Mutations in a minibinder designed against a Pseudomonas ParB N-terminal domain-containing protein

The target is a ParB N-terminal domain-containing protein from Pseudomonas. Its binding site combines helical and loop segments, and the binder is a helical miniprotein of 70 residues.

Target sequence: MWNGLLAEGCYENNSITLLSPDLLLPTEQYIEERVVQVAHEITQEGFWLHPILVERDSWVIMDGHHRREFARRHLLRVVPCLMLDYSQVELKSRQAGVDVTAHEIIRRGLQGRPYPPKTTRHTVCSSLTVKCRYALADLVR

Starting binder sequence: MEKSVAERFSEAYDELKEEYGPEELREIIIEKFEEFMEEAKEAGESEEELNLLRRAFRDALQSIEEWARQ

Predicted structure:
Amino acid sequence: MWNGLLAEGCYENNSITLLSPDLLLPTEQYIEERVVQVAHEITQEGFWLHPILVERDSWVIMDGHHRREFARRHLLRVVPCLMLDYSQVELKSRQAGVDVTAHEIIRRGLQGRPYPPKTTRHTVCSSLTVKCRYALADLVR
Amino acid sequence: MEKSVAERFSEAYDELKEEYGPEELREIIIEKFEEFMEEAKEAGESEEELNLLRRAFRDALQSIEEWARQ
């Protein structure tokens, strides 16, 4: 069924916010192997290029759980977050026969009951730019 | 000197934890957080004040999690 929230139209929002990774509430469990891969990619690049997708009111993570964990392990002071509401994303389940909803995702984040890995997929509308460029050195201090 | 929305939330948490165990308290405090956020936004509180409320909620969650492990 088409999500009526997408009918409002998706367009770019300039709402990048720098937040402590400890303030973000995960909604999906991370995979250790992926955290290590992400750490290598960001460290080798020297720049943070993909903001964490964050629900504007609750600060639950929509996407970026592995980058958040990298930031925690490397003691980054802040991480770039794109602040969104669910009208700006297409939400799909990655598990056949399992429905996911914005409400349940937010509830799980608030309850500290994240989904297993690879449960949800959030896709920002094609009109939104989901890239940034922050020097890693600036995020540490 | 008026109490901030975050201070009022923390006081509500302190009162509620005397009445409920950790599992039930978590659900109640989630409802309170949502209520306080809605009221604060309707009152036009600054984003700084809303962030303090979000942080206070995070502190309450940590307190509940530690309690549940005892």

The site comprises the target's helical residues Leu23, Ile106, Leu110 and Gln111, with Leu25, Arg56, Asp57, Ser58, Trp59 and Gly112 in loops. The binder faces it with helices 2 and 3. All structures and effects on binding are computed, and none is measured. Each round mutates the binder and is compared with the working design, the best one so far.

Round 1 changes Arg55 to Leu in helix 3, where the arginine rests against target Leu23. On a first look, the mutation is predicted to help binding, and it is carried forward. Leucine keeps that contact, and binder Phe33 now reaches target Ser58. A nonpolar side chain probably suits this hydrophobic neighbor better than a charged one.

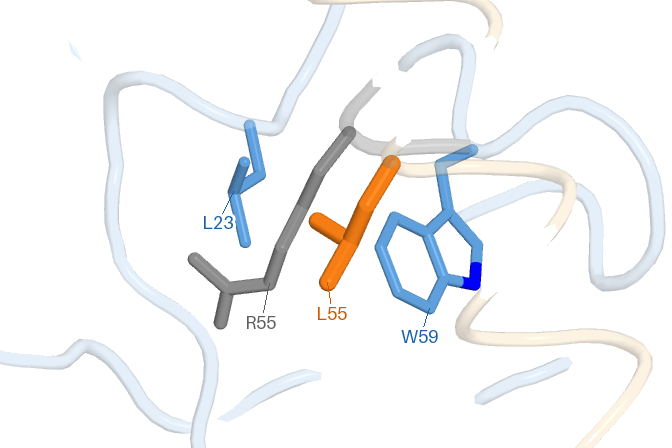
Arg55 to Leu beside target Leu23 and Trp59, with the old side chain in gray, the new one in orange and target residues in blue. Only one of the repeated predictions is pictured each time, with dashes for its possible hydrogen bonds; a bond that most other predictions lack is treated as absent in the text.

Round 2 changes Arg54 to Lys and Arg58 to Leu in helix 3. Arg54 forms a salt bridge with target Asp57, hydrogen bonds to the Arg56 and Asp57 backbone, and lies against Asp57 and Trp59. Arg58 covers target Leu23, Leu25 and Trp59 and bonds to the Leu23 and Ser58 backbone. The variant is likely to bind about as well as the working design, which stays unchanged. Lys54 keeps its packing and the Arg56 bond, while Leu58 keeps only its packing. Better hydrophobic matching may offset the lost polar contacts.

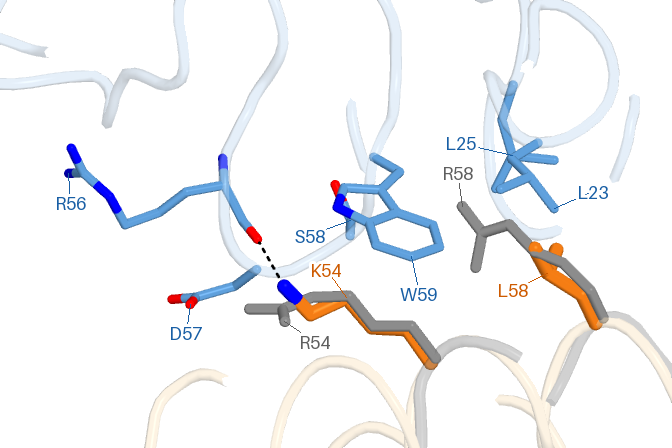
Arg54 to Lys and Arg58 to Leu, with target Leu23, Leu25 and Arg56 through Trp59.

Round 3 changes Glu31 to Lys in helix 2 and Asn51 to Leu in helix 3. Glu31 grazes target Arg107, and Asn51 touches target Trp59. For this binder, the pair is predicted to hinder binding severely and is dropped. No reliable complex emerges. Repulsion between Lys31 and Arg107 is plausible, but either mutation could be responsible.

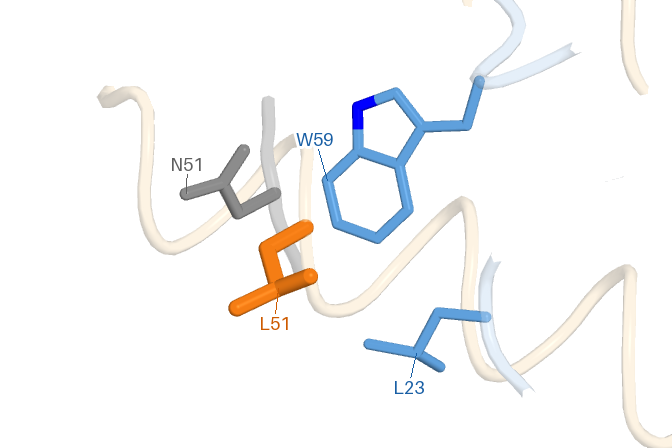
Asn51 to Leu near target Leu23 and Trp59.

Round 4 changes Glu27 to Thr and Lys41 to Asn in helix 2. Glu27 pairs with target Arg107 and hydrogen bonds to Gln111, while Lys41 pairs with target Asp57. The combination is likely a major setback and is discarded. Thr27 makes no stable contact and Asn41 only brushes Asp57, suggesting that these shorter, neutral side chains cannot replace the salt bridges.

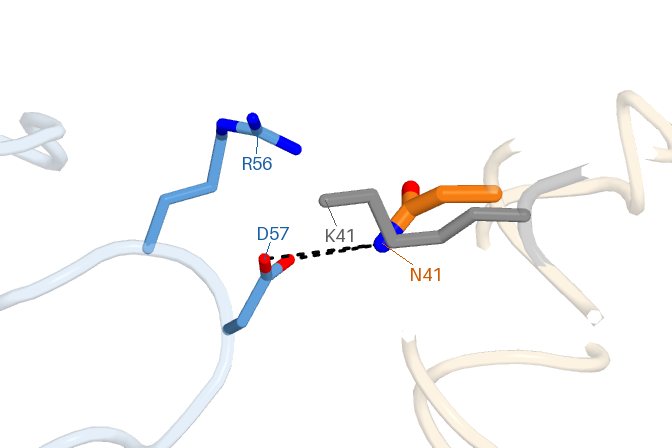
Lys41 to Asn near target Arg56 and Asp57.

Round 5 changes Arg54 to Gly, removing the side chain that engages target Arg56, Asp57 and Trp59. This form is predicted to perform far worse than the working design and is rejected. Its placement on the target is uncertain. Glycine offers the loop no charge or side-chain packing, and it may also loosen helix 3.

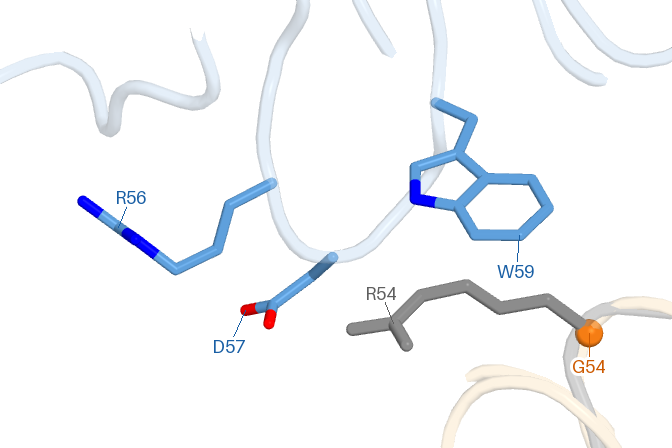
Arg54 to Gly, overlaid on the earlier pose, with target Arg56, Asp57 and Trp59.

Round 6 changes Ile30 to Leu in helix 2 and Phe57 to Trp in helix 3. Both original residues contact target Leu110, and Ile30 also meets Gln111. The variant behaves as a badly compromised binder in the prediction and is set aside. It has no dependable binding position, perhaps because the surface around Leu110 cannot accommodate altered branching or a larger ring.

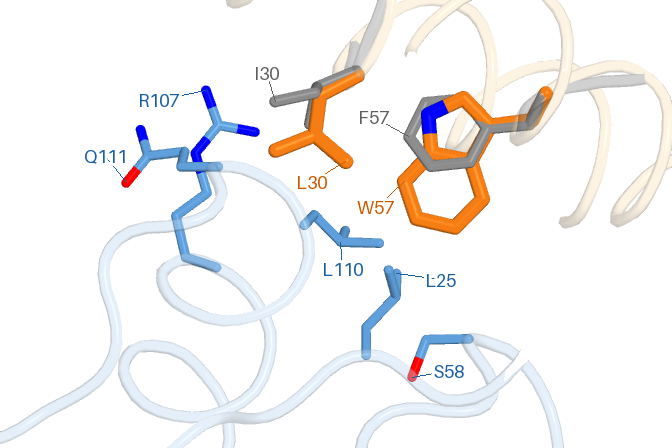
Ile30 to Leu and Phe57 to Trp, overlaid on the earlier pose, near target Arg107, Leu110 and Gln111.

Round 7 changes Glu31 to Asp and, in helix 3, Leu61 to Phe. The original residues lightly touch target Arg107 and Leu110, respectively. At first pass, the pair is predicted to hurt binding greatly, and it is not kept. Asp31 gains a salt bridge to Arg107 and Phe61 meets target Gln111, but binder Phe33, Glu34 and Arg54 lose packing on target Ser58, Leu110 and Asp57, respectively. The new contacts may come at the cost of the overall fit.

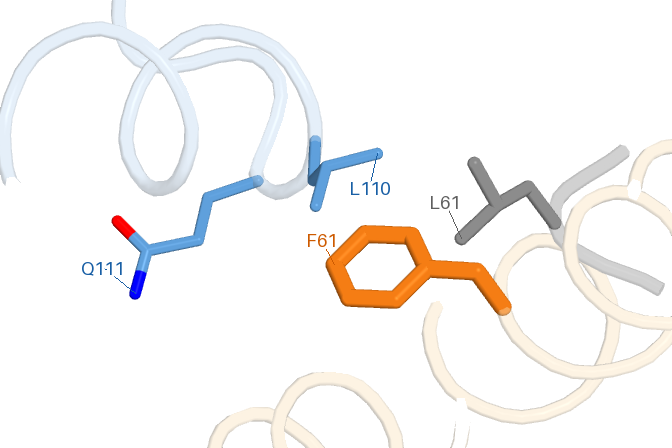
Leu61 to Phe beside target Leu110 and Gln111.

Round 8 changes Ile30 to Leu and Arg58 to Glu. Ile30 adjoins target Leu110 and Gln111, and Arg58 spans target Leu23, Leu25 and Trp59. The variant is likely to bind much less avidly than the working design and is abandoned. No convincing complex forms in the model. Glutamate cannot donate arginine's hydrogen bonds and may suit the hydrophobic patch poorly, although Leu30 could also be the cause.

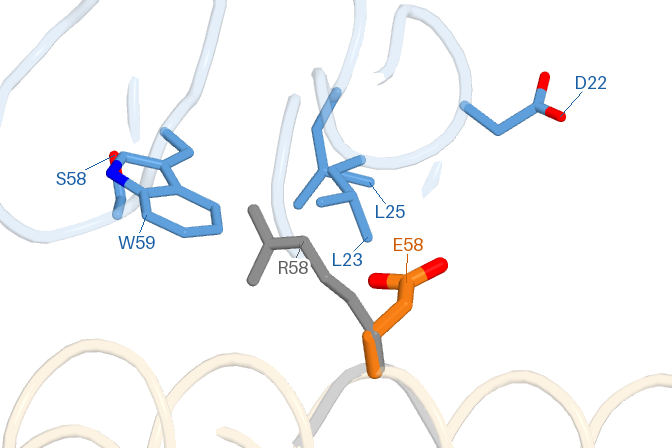
Arg58 to Glu, overlaid on the earlier pose, with target Asp22, Leu23, Leu25, Ser58 and Trp59.

Round 9 changes Glu27 to Asp and Asn51 to Ile, at contacts with target Arg107 and Gln111 and with target Trp59, respectively. These mutations are expected to hinder binding strongly and are dropped. The binding position is unresolved. Aspartate may be too short, or the branched isoleucine may fit poorly beside Trp59.

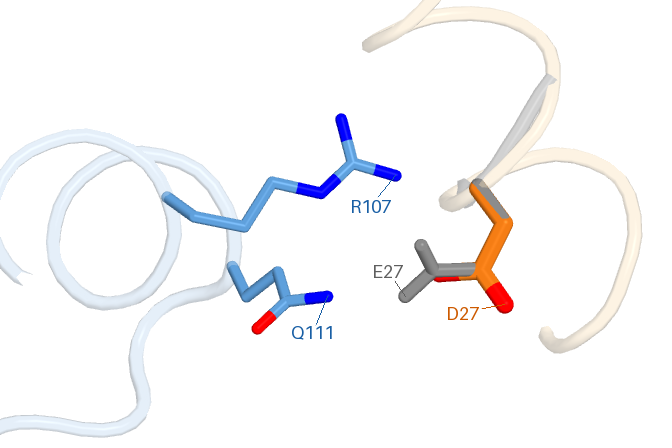
Glu27 to Asp, overlaid on the earlier pose, with target Arg107 and Gln111.

Round 10 changes Glu34 to Phe in helix 2 and Arg58 to His. Glu34 pairs with target Arg107 and touches Leu110, while Arg58 lies across target Leu23, Leu25 and Trp59. The pair is likely an improvement and enters the working design. Phe34 gives up the salt bridge but stays on Leu110. His58 retains packing on Leu25 and Trp59 and the bond to the target Ser58 backbone. Rings may suit both nonpolar surfaces, though neither mutation can be credited alone.

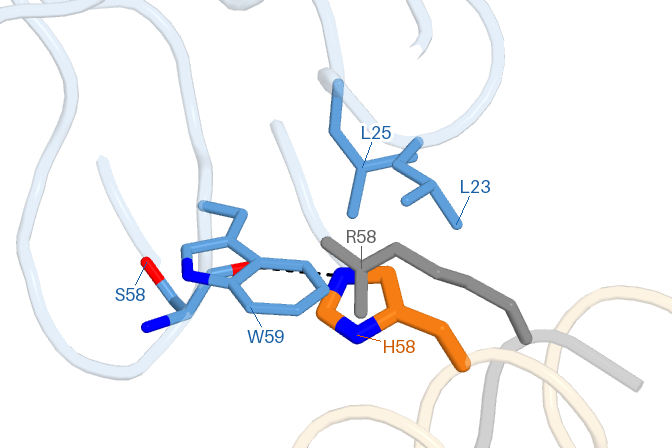
Arg58 to His with target Leu23, Leu25, Ser58 and Trp59.

Round 11 changes Arg26 to Met and Ile30 to Val in helix 2, where they contact target Gln111 and Leu110, respectively. This form is predicted to perform much worse than the working design and is discarded. Both contacts persist, and binder Phe34 gains target Ile106, although binder Glu27 no longer packs against Gln111. The contacts do not explain so large a decline.

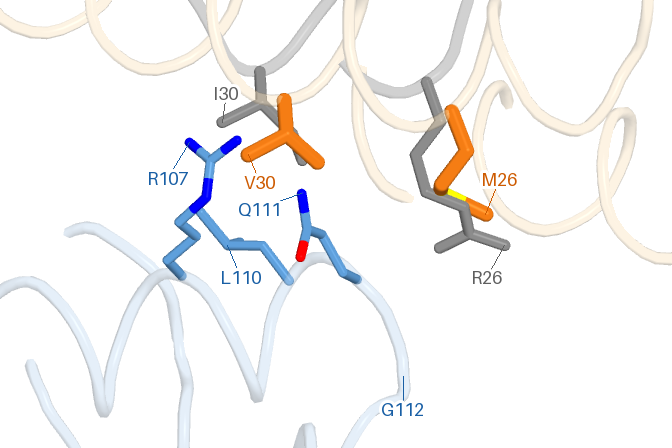
Arg26 to Met and Ile30 to Val, with target Arg107 and Leu110 through Gly112.

Round 12 changes Phe33 to His in helix 2 and His58 to Ile. Phe33 leans on target Asp57, while His58 touches target Leu25 and Trp59 and bonds to the Ser58 backbone. The modelled variant behaves as a severely weakened binder and is rejected. His33 bonds to the Asp57 backbone, and Ile58 adds packing on target Leu23 but loses the hydrogen bond. Since Leu58 was tolerated without that bond, isoleucine's shape or the polarity of His33 may matter more.

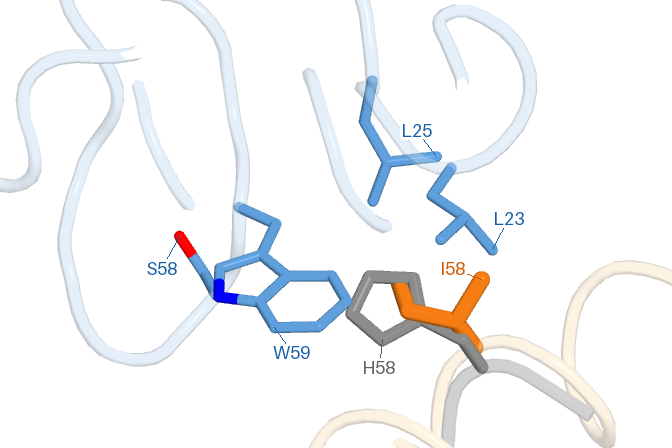
His58 to Ile with target Leu23, Leu25, Ser58 and Trp59.

Round 13 changes Glu27 to Asp and Lys41 to Glu, at the salt bridges to target Arg107 and Asp57. An initial prediction has the pair hurting binding badly, and it is not retained. Asp27 keeps only the hydrogen bond to target Gln111, and Glu41 puts negative charge next to Asp57. Lost attraction and added repulsion probably combine.

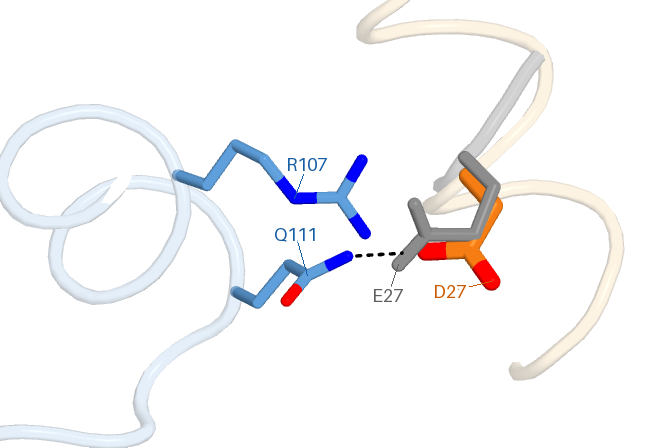
Glu27 to Asp with target Arg107 and Gln111.

Round 14 changes Asn51 to His, where the asparagine now only skims target Trp59. The variant is likely to bind about as avidly as the working design, so Asn51 stays. Histidine settles against Trp59, but this contact apparently adds little.

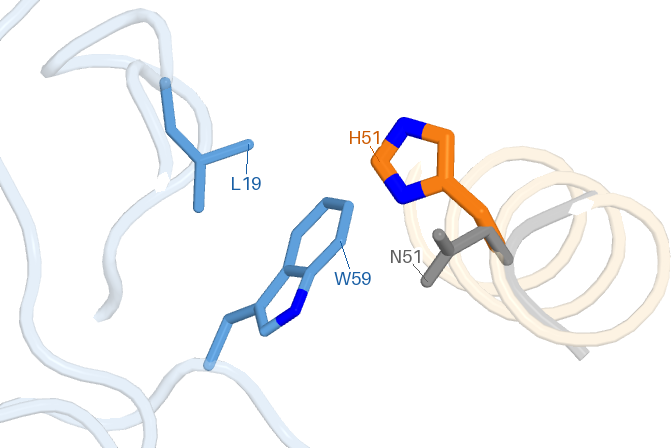
Asn51 to His near target Leu19 and Trp59.

Round 15 changes Phe34 to Trp and Met37 to Leu in helix 2, where they touch target Leu110 and Asp57, respectively. For this binder, the pair is predicted to help binding, and both mutations are carried forward. Trp34 reaches target Asp57, Ser58, Ile106 and Leu110, while Leu37 stays on Asp57. Binder His58 also regains target Leu23. The larger ring plausibly fills the space between the target's loop and helix, though Leu37 may contribute.

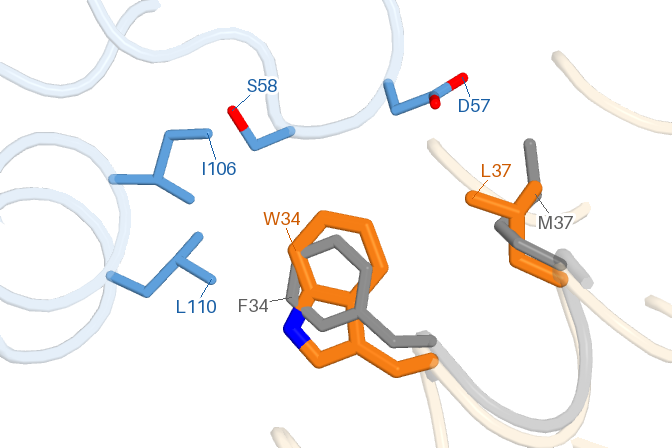
Phe34 to Trp and Met37 to Leu, with target Asp57, Ser58, Ile106 and Leu110.

Round 16 changes Ile30 to Phe and Arg54 to Ser. Ile30 sits on target Leu110, and Arg54 holds the target loop around Asp57. The combination is likely a large setback and is dropped. The model cannot place the binder with confidence. Serine lacks the reach and charge of arginine, and phenylalanine may crowd Leu110.

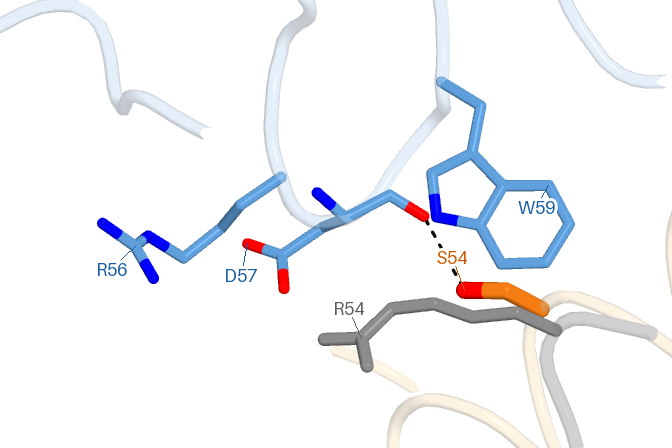
Arg54 to Ser, overlaid on the earlier pose, with target Arg56, Asp57 and Trp59.

Round 17 changes Leu55 to Val, where leucine now contacts target Leu23 and Trp59. This form is predicted to perform on a par with the working design, which keeps Leu55. Valine loses Leu23 but retains Trp59, and binder Asn51 also meets Trp59. Nonpolar character may matter more here than exact size.

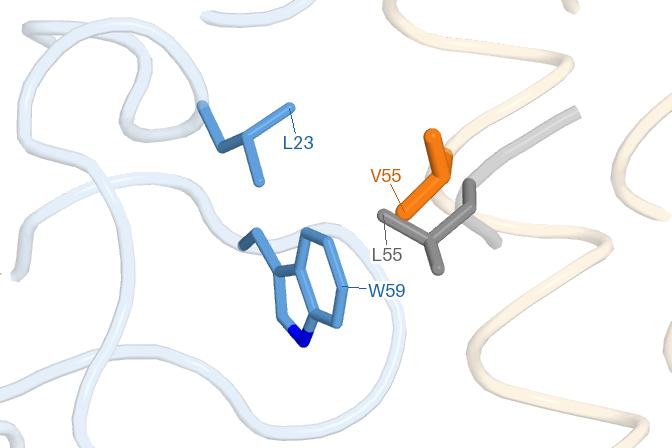
Leu55 to Val with target Leu23 and Trp59.

Round 18 changes Ile30 to Met and Phe33 to Met. Ile30 rests on target Leu110, and Phe33 is in marginal contact with target Asp57. In the model, the variant behaves as a greatly impaired binder and is set aside. Met30 touches Leu110 and Gln111, and Met33 has no lasting target contact. Binder Glu27 regains its salt bridge to target Arg107, but Trp34 loses its packing on Leu110 and Arg26 its bond to that residue's backbone. The flexible methionines may support the neighboring side chains less well.

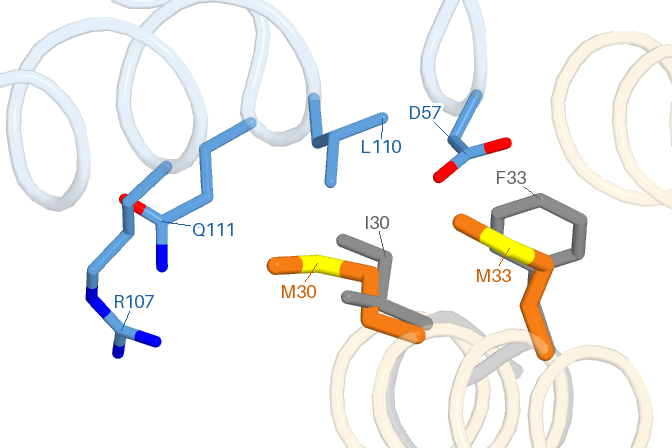
Ile30 to Met and Phe33 to Met, with target Asp57, Arg107, Leu110 and Gln111.

Round 19 changes Arg54 to Asp, at the salt bridge to target Asp57 and the backbone bonds beside it. The variant is likely to bind far less avidly than the working design and is rejected. No trustworthy complex is obtained. A short acidic side chain would be expected to repel Asp57 and cannot donate those hydrogen bonds.

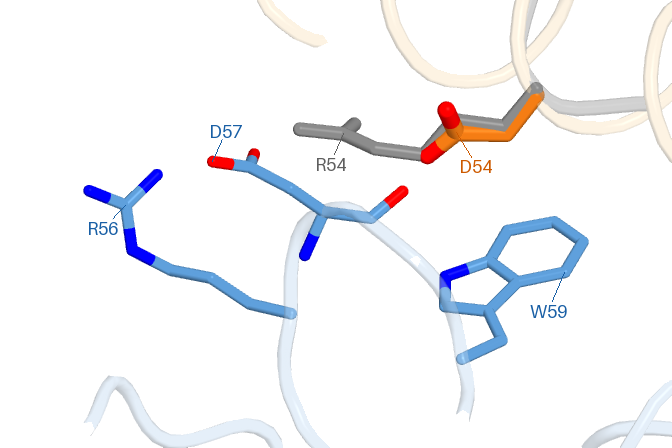
Arg54 to Asp, overlaid on the earlier pose, with target Arg56, Asp57 and Trp59.

The best design overall comes from round 15 and carries Glu34 to Trp, Met37 to Leu, Arg55 to Leu and Arg58 to His. It is predicted to bind far better than the starting design, with a confidently modelled interface.

Final binder sequence: MEKSVAERFSEAYDELKEEYGPEELREIIIEKFWEFLEEAKEAGESEEELNLLRLAFHDALQSIEEWARQ

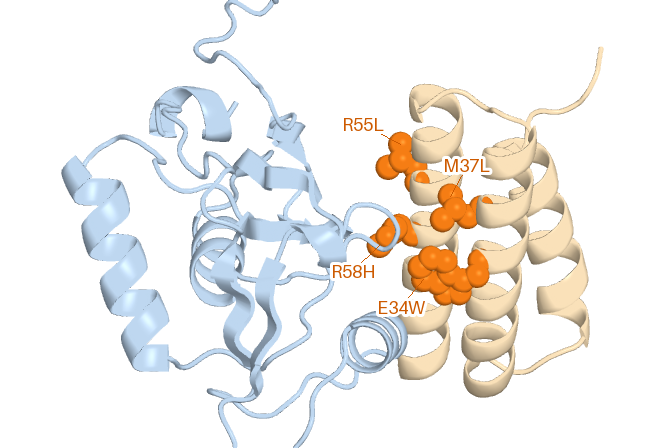
The final complex, with the target in pale blue, the binder in pale orange and side chains that differ from the start as orange spheres.

On helix 3, the predictions favor a long, positively charged residue at position 54, facing target Asp57 and the adjacent backbone. Arginine serves well, lysine is tolerated alongside Leu58, and glycine or aspartate alone is very costly. The target patch of Leu23, Leu25 and Trp59 favors leucine or valine at binder position 55. At position 58, the preferred design uses histidine to combine packing with backbone hydrogen bonds.

On helix 2, the predictions favor a large aromatic residue at position 34, spanning target Ser58, Ile106 and Leu110, together with Leu37 and a positive Lys41 beside target Asp57. Binder Ile30 and Phe57 are best kept against target Leu110, as are binder Arg26 and Glu27 beside target Gln111. The changes to avoid are acidic residues facing target Asp57, shortening binder Glu27, replacing binder Ile30 or Phe33, and leucine or isoleucine at position 51. Apart from the results at positions 54 and 55, this advice rests largely on paired mutations, so individual contributions remain uncertain.